Designing a minibinder against a DUF6950 family protein from Kaistia

The surface covered by the binder on this Kaistia DUF6950 family protein comprised one face of a helix and the strands and loop beside it. The helix offered nonpolar side chains and a histidine among charged residues, while the strand edge and loop offered backbone groups for hydrogen bonding. All structures here were computed, and the changes in binding are predictions that no experiment has checked.

Target sequence: MALERRPEWRIALHEVIEAHRRVPFAWGQHDCALFAADCVRAMTGLDLATGFRGSYSTAAGATKTLKRAGFKDLVALVGNYFEEIHPIRAGAGDLAAIDTAEGWALGVVAGDQVTFLGPEGLGNLDRLMADKAFRIP

Starting binder, 63 residues: METIKYWYRKYKIIIEIDKHNSKWVRIFDKKGKLINFFITSDEKYETEDGITDEILKELGIEV

Folding the sequences together gives this model.
Amino acid sequence: MALERRPEWRIALHEVIEAHRRVPFAWGQHDCALFAADCVRAMTGLDLATGFRGSYSTAAGATKTLKRAGFKDLVALVGNYFEEIHPIRAGAGDLAAIDTAEGWALGVVAGDQVTFLGPEGLGNLDRLMADKAFRIP
Amino acid sequence: METIKYWYRKYKIIIEIDKHNSKWVRIFDKKGKLINFFITSDEKYETEDGITDEILKELGIEV
């Protein structure tokens, strides 16, 4: 299986973002990492969250689960599959990560915004806020 | 929440402005199929003046 986008990836991405607009945040069910994984799966078929879904229910649990899988943080997991690129080069469908006091927040680039699922629901931040980005080929 | 709907050339443009003032811009072909979308904070998309030939070209859409 090649790690590359499907032909209709734009529509698939739109559908995932739309589906998450009314979804409440819940660790291990609907969080920023799982939202990003859903976007990548919709675009490429690769599920970054295989084995993680439903396996934790708190922020601390998410961290422990990630470390048990051999990754020090979310960006290490993403970097295992995708090339890190400079955030200024990130375009629609690429992933962006923002370094926050609570750890890395993952989102998808859609226009001049990064879309992410946070505690207050689906939100958007200026793409220039991204600290790291990853090419989804 | 506001919605702006208009035709630009052979494309239907639907712009949703959400409660956080983000513009969800959707571009449909004449058959009603979604062909592209983006989310922006740019105020030019708060009117029917946002989509131009230049924007369509940047999105890879036939002008």

At the start, the binder's Trp24, Leu34 and Phe37 lay against the target helix, with salt bridges from its Glu16, Arg26 and Lys33 around them. Binder residues Ile39 to Ser41 met the target's strand edge and loop. This sequence served as the first working design, the best so far against which each replacement was judged.

With phenylalanine in place of Trp24, on the binder's third strand, predicted affinity fell. Tryptophan had rested against both Ile17 and Arg21 of the target, whereas phenylalanine reached only Arg21. The smaller ring probably left part of the helix's nonpolar face uncovered.

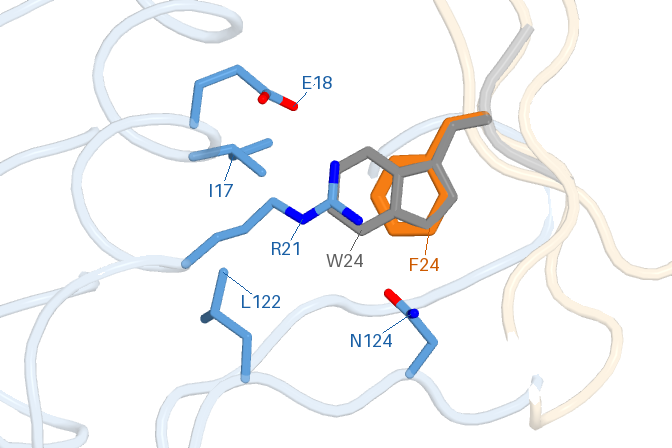
Phenylalanine (orange) in place of binder Trp24 (gray), with target Ile17, Glu18, Arg21, Leu122 and Asn124 in blue. In every panel, a dashed line is a polar contact in that particular model; the text counts only contacts that most of the models share.

Tyrosine in place of Arg26, on the same strand, lowered predicted affinity. Arginine had packed against and hydrogen-bonded to target His14 and formed a salt bridge with target Glu18, though it sat near the like charge of target Arg21. Tyrosine kept the packing and hydrogen-bonded to Glu18 and Arg21, which apparently did not make up for losing the salt bridge and the bond to His14.

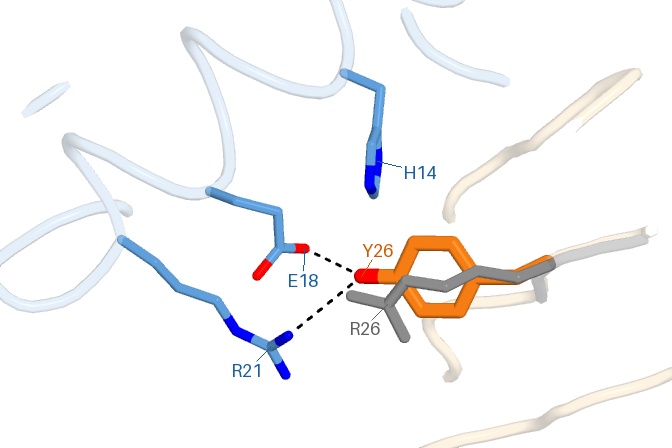
Tyrosine in place of binder Arg26, with target His14, Glu18 and Arg21.

Glutamine in place of Glu16, on the binder's second strand, also brought a fall in predicted affinity. Glutamate had formed a salt bridge with target Arg21 while lying close to the negative target Glu18. Neutral glutamine only grazed Arg21, suggesting that the attraction had been worth more than the repulsion cost.

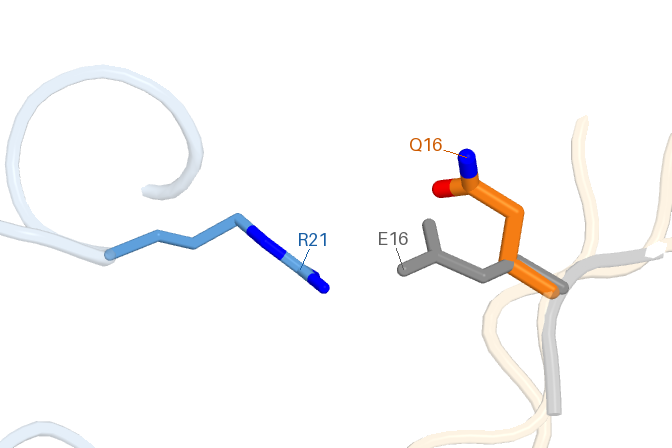
Glutamine in place of binder Glu16, with target Arg21.

When asparagine stood in place of Ile39, on the binder's fourth strand, predicted affinity fell steeply. Isoleucine had joined its backbone by hydrogen bonds to those of target Ala110 and Asp112, and had packed against target Ala110 and Gln113. The new design could not be placed reliably on the target, so its contacts were unknown. Isoleucine is nonpolar and favors strands, and losing either property may have mattered.

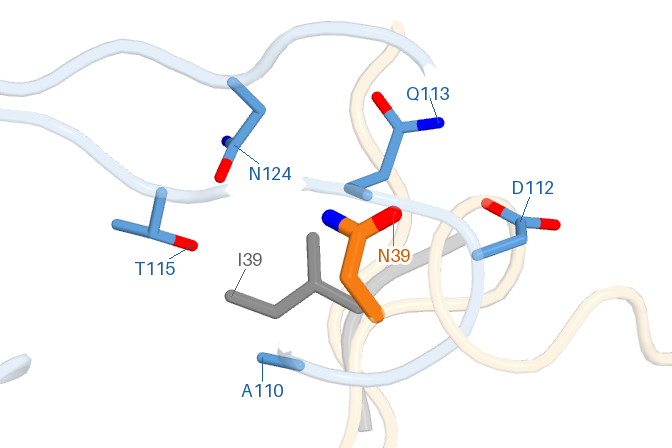
Asparagine in place of binder Ile39, overlaid on the earlier design's pose, with target Ala110, Asp112, Gln113, Thr115 and Asn124.

Alanine in place of Ser41, in the loop after that strand, left predicted affinity about the same. Both residues made a backbone hydrogen bond with target Asp112, so the serine hydroxyl seemed dispensable. Like every replacement that made no clear difference, this one was not carried forward.

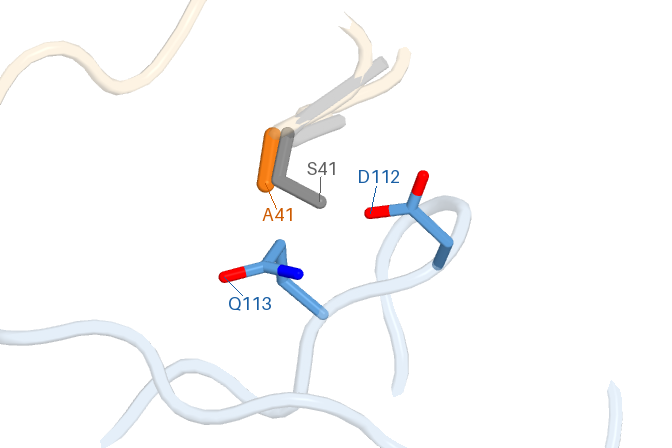
Alanine in place of binder Ser41, with target Asp112 and Gln113.

A design with tyrosine in place of Asp18, on the binder's second strand, had lower predicted affinity. Aspartate had only brushed target Arg21 and Asn124, while tyrosine lay against Arg21 and hydrogen-bonded to it. These added contacts did not explain the fall, although removing a negative charge near the arginine may have contributed.

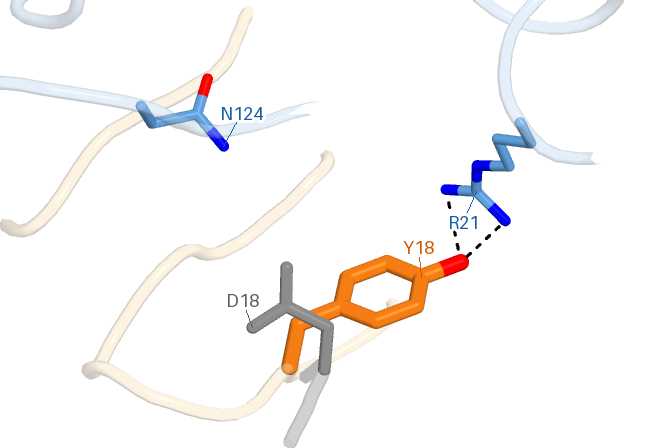
Tyrosine in place of binder Asp18, with target Arg21 and Asn124.

With leucine in place of the binder's Ser41, predicted affinity dropped. Leucine leaned on target Gln113, but the backbone hydrogen bond with target Asp112 disappeared. Since alanine had preserved that bond at no evident cost, the likely trouble was a bulky side chain shifting the loop.

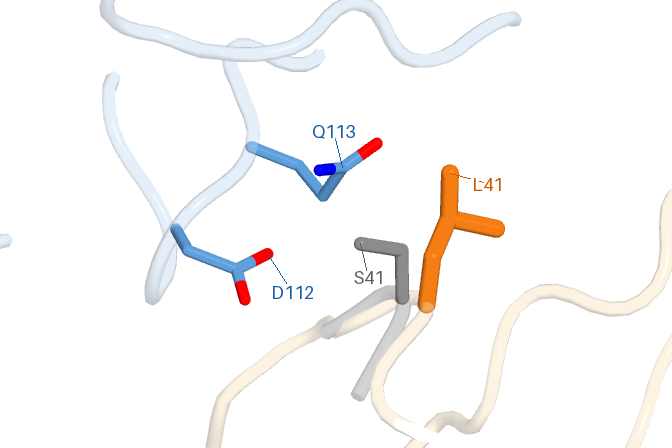
Leucine in place of binder Ser41, with target Asp112 and Gln113.

Glycine in place of Asn21, on the binder's third strand, made no clear difference to predicted affinity. Neither residue held a lasting contact with the target, and any flexibility added by glycine appeared to be tolerated.

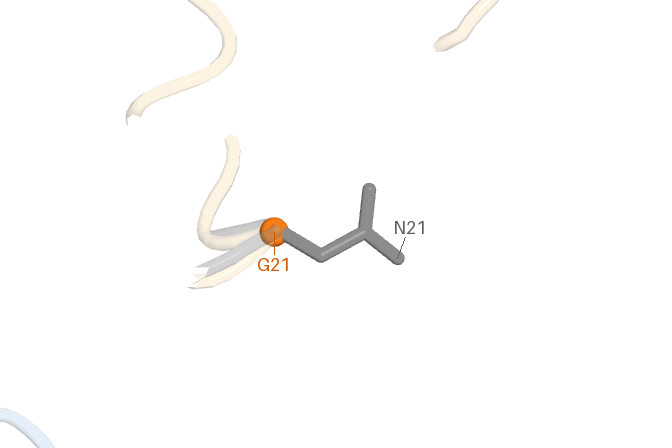
Glycine in place of binder Asn21, with no target residue near enough to draw.

Glutamate in place of Lys5 reversed a charge on the binder's first strand, and predicted affinity held steady. The position did not consistently touch the target with either side chain, which probably explained its indifference to charge.

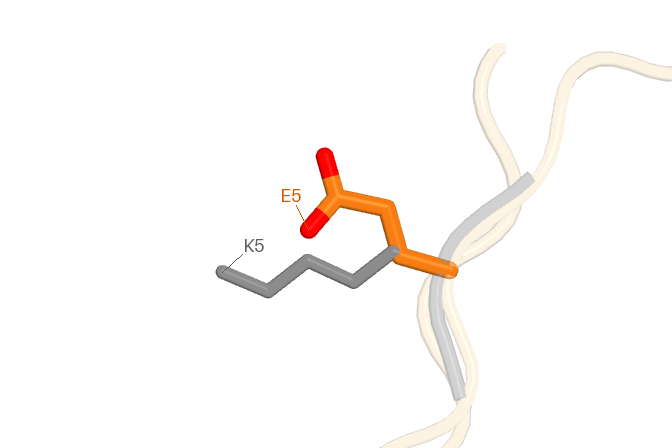
Glutamate in place of binder Lys5, with no target residue in range.

With aspartate in place of Asn36, on the binder's fourth strand, predicted affinity rose. Asparagine had made only glancing contact with target Arg10, whereas aspartate packed against it and formed a salt bridge. The two side chains are nearly the same size, so the gain most likely came from setting a negative charge beside the arginine. This became the working design, and Asp36 was carried forward.

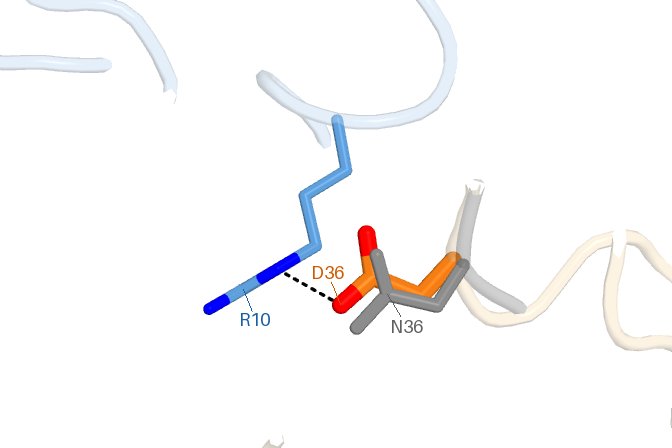
Aspartate in place of binder Asn36, with target Arg10.

Phenylalanine in place of the binder's Arg26 sent predicted affinity far below that of the new working design. The ring still rested on target His14, but arginine's hydrogen bond to that residue and its salt bridge with target Glu18 were gone. Unlike tyrosine, phenylalanine had no hydroxyl to offer the charged residues nearby. That may explain the larger fall, though the two rings were tried in different working designs.

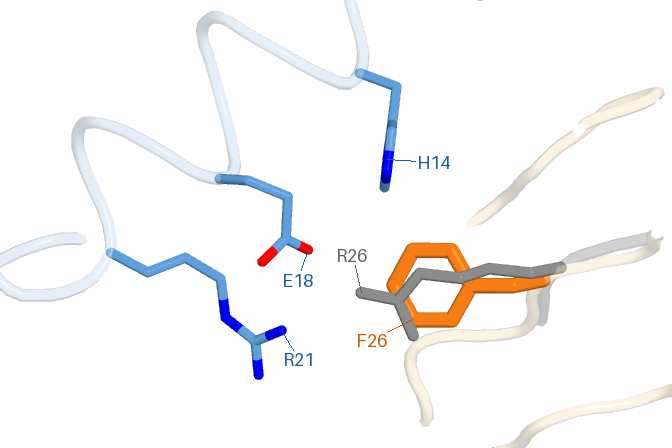
Phenylalanine in place of binder Arg26, with target His14, Glu18 and Arg21.

Valine in place of Ile35, on the binder's fourth strand, left predicted affinity essentially unchanged. Both of these branched side chains merely skimmed target Arg10. Elsewhere, binder Lys33 gained packing against target Ile11, without evident benefit.

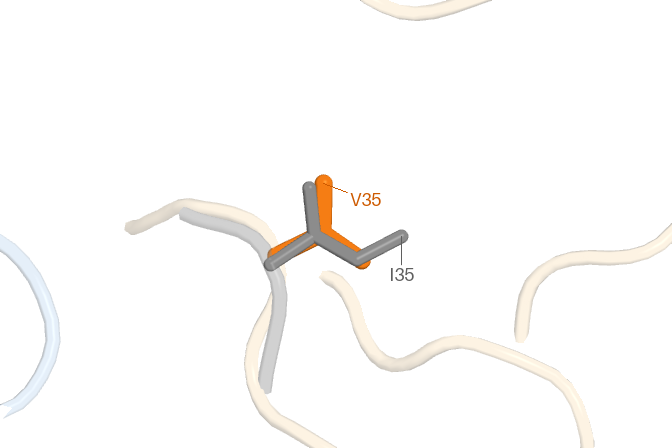
Valine in place of binder Ile35, with no target residue close enough to show.

With leucine in place of Ile4, on the binder's first strand, predicted affinity stayed about level. The replacement preserved size and nonpolar character at a position that had no persistent target contact before or after.

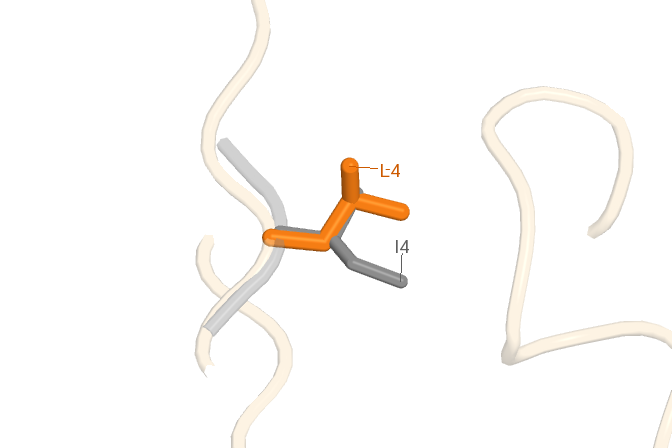
Leucine in place of binder Ile4, with no target residue within drawing range.

Tyrosine in place of Phe28, on the binder's third strand, gave much the same predicted affinity. Neither ring engaged the target steadily, so the added hydroxyl apparently found no partner there.

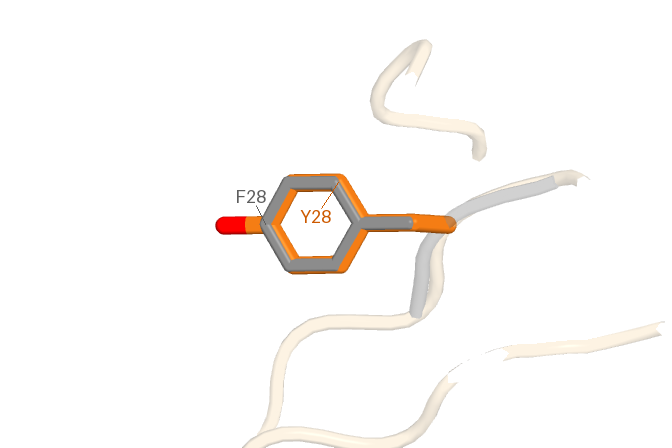
Tyrosine in place of binder Phe28, with no target residue near enough to appear.

Asparagine in place of Asp42, in a binder loop, had no appreciable effect on predicted affinity. Each residue made only marginal contact with target Asp112. Removing a negative charge near another can relieve repulsion, but here there seemed to be little to relieve.

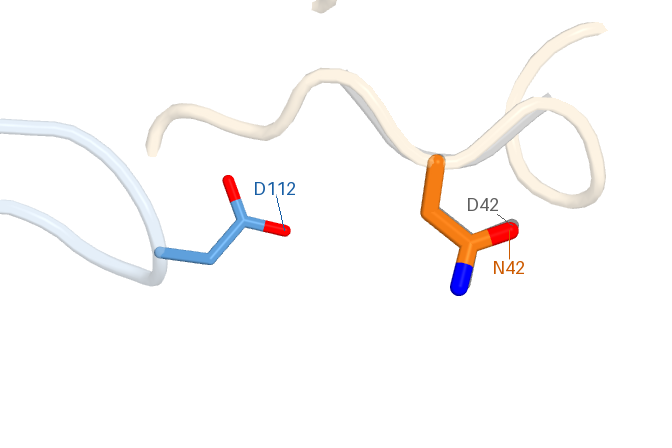
Asparagine in place of binder Asp42, with target Asp112.

Asparagine in place of the binder's Ile39 was tried again, now alongside Asp36, and predicted affinity fell sharply. This time the model retained the backbone hydrogen bonds to target Ala110 and Asp112 and the packing against target Ala110 and Gln113. Asparagine even added a hydrogen bond to target Asn124, and binder Trp24 gained contact with target Thr115. The contacts therefore did not account for the loss. One possibility is that drawing a polar amide out of water cost more than its hydrogen bond returned.

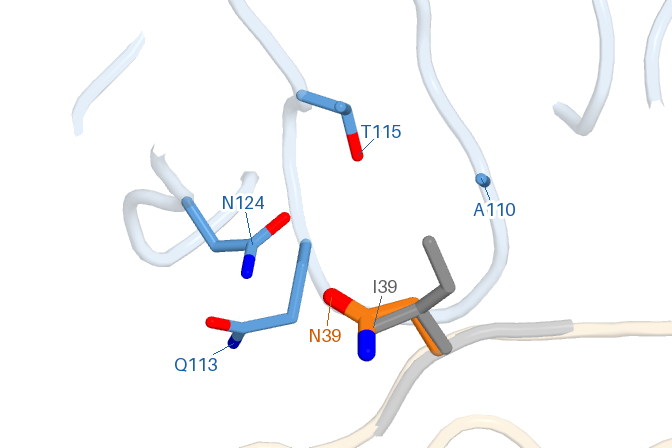
Asparagine in place of binder Ile39, with target Ala110, Gln113, Thr115 and Asn124.

With lysine in place of His20, in the loop between the binder's second and third strands, predicted affinity hardly moved. Histidine had made no stable contact, and lysine just reached target Leu122, presumably too lightly to matter.

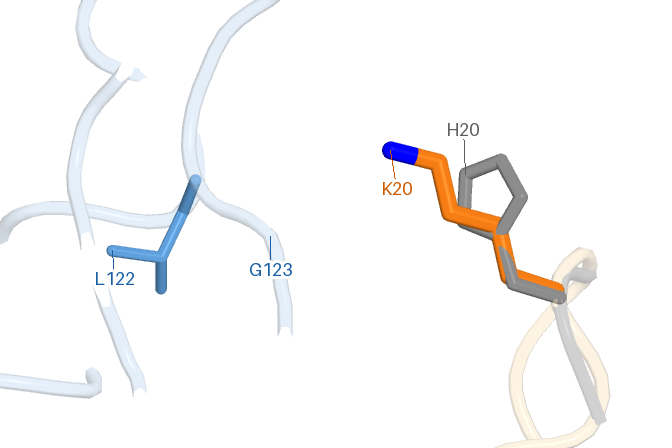
Lysine in place of binder His20, with target Leu122 and Gly123.

Aspartate in place of the binder's Arg26 raised predicted affinity. Like arginine, and unlike either aromatic replacement, aspartate both packed against target His14 and hydrogen-bonded to it. It removed the positive charge near target Arg21, but traded the salt bridge with target Glu18 for a like-charge approach. Binder Trp24 also gained packing against target Leu122. Keeping the His14 bond while easing repulsion from Arg21, perhaps helped by that extra packing, plausibly outweighed the penalty at Glu18. Asp26 joined Asp36 in the working design.

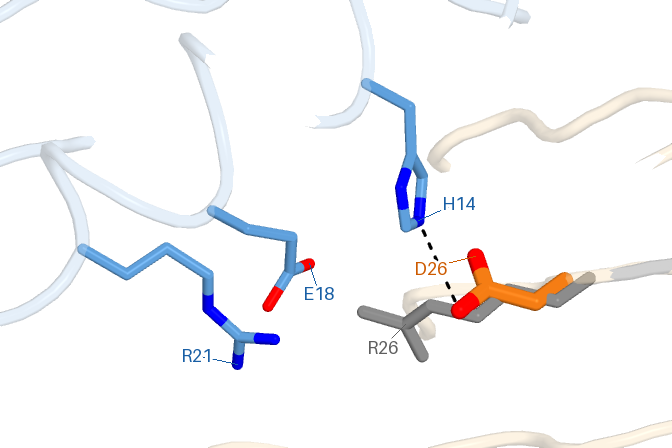
Aspartate in place of binder Arg26, with target His14, Glu18 and Arg21.

Histidine in place of Phe37, on the binder's fourth strand, caused a large fall in predicted affinity. Phenylalanine had nestled among target Arg10, Leu13, His14 and Ile17. Histidine packed only against His14 and hydrogen-bonded to its backbone, while binder Glu16 again came close to the like charge of target Glu18. The smaller, more polar ring was probably a poor cover for this largely nonpolar patch.

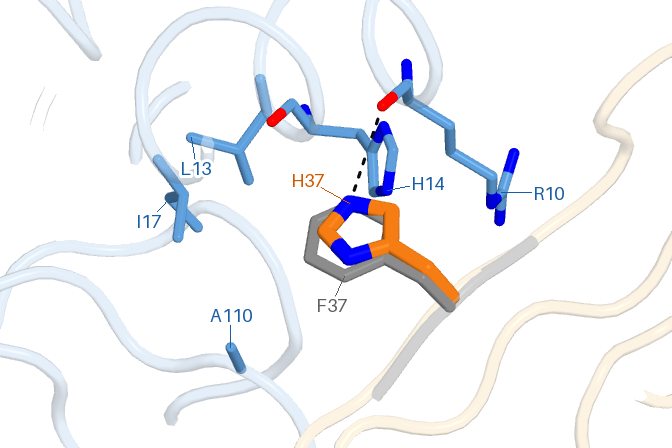
Histidine in place of binder Phe37, with target Arg10, Leu13, His14, Ile17 and Ala110.

The best design overall carried aspartate in place of both Arg26 and Asn36. Its predicted affinity was far above that of the start, and its interface was modeled with confidence. That interface also included a hydrogen bond from binder Ser22 to target Asn124.

Final binder: METIKYWYRKYKIIIEIDKHNSKWVDIFDKKGKLIDFFITSDEKYETEDGITDEILKELGIEV

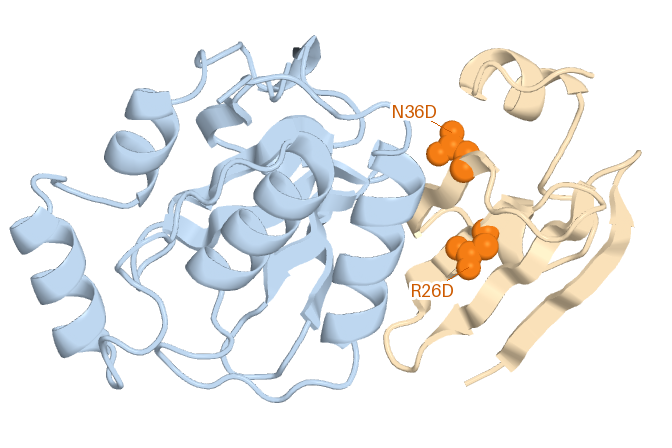
The whole final complex, with the target in pale blue, the binder in pale orange and the side chains that differ from the start as orange spheres.

Taken together, the predictions favored a binder that covered the target helix with large aromatic side chains and paired its backbone with the neighboring strand edge. On the binder, this meant phenylalanine at position 37 over target Leu13, His14 and Ile17, tryptophan at 24 across target Ile17, Arg21 and Leu122, and nonpolar isoleucine at 39 beside target Ala110 and Gln113. A small residue at binder position 41, serine or alanine, preserved the backbone bond with target Asp112.

Around that core, the predictions favored acidic binder side chains: Asp36 facing target Arg10, Glu16 facing target Arg21, and Asp26 hydrogen-bonding to target His14. They argued against polar replacements such as histidine at binder position 37 or asparagine at 39, a smaller ring at 24, aromatic rings at 26, tyrosine at 18, loss of charge at 16 and bulk at 41. The replacements tried at binder positions 4, 5, 20, 21, 28, 35 and 42, all with little or no target contact, left predicted affinity about where it was.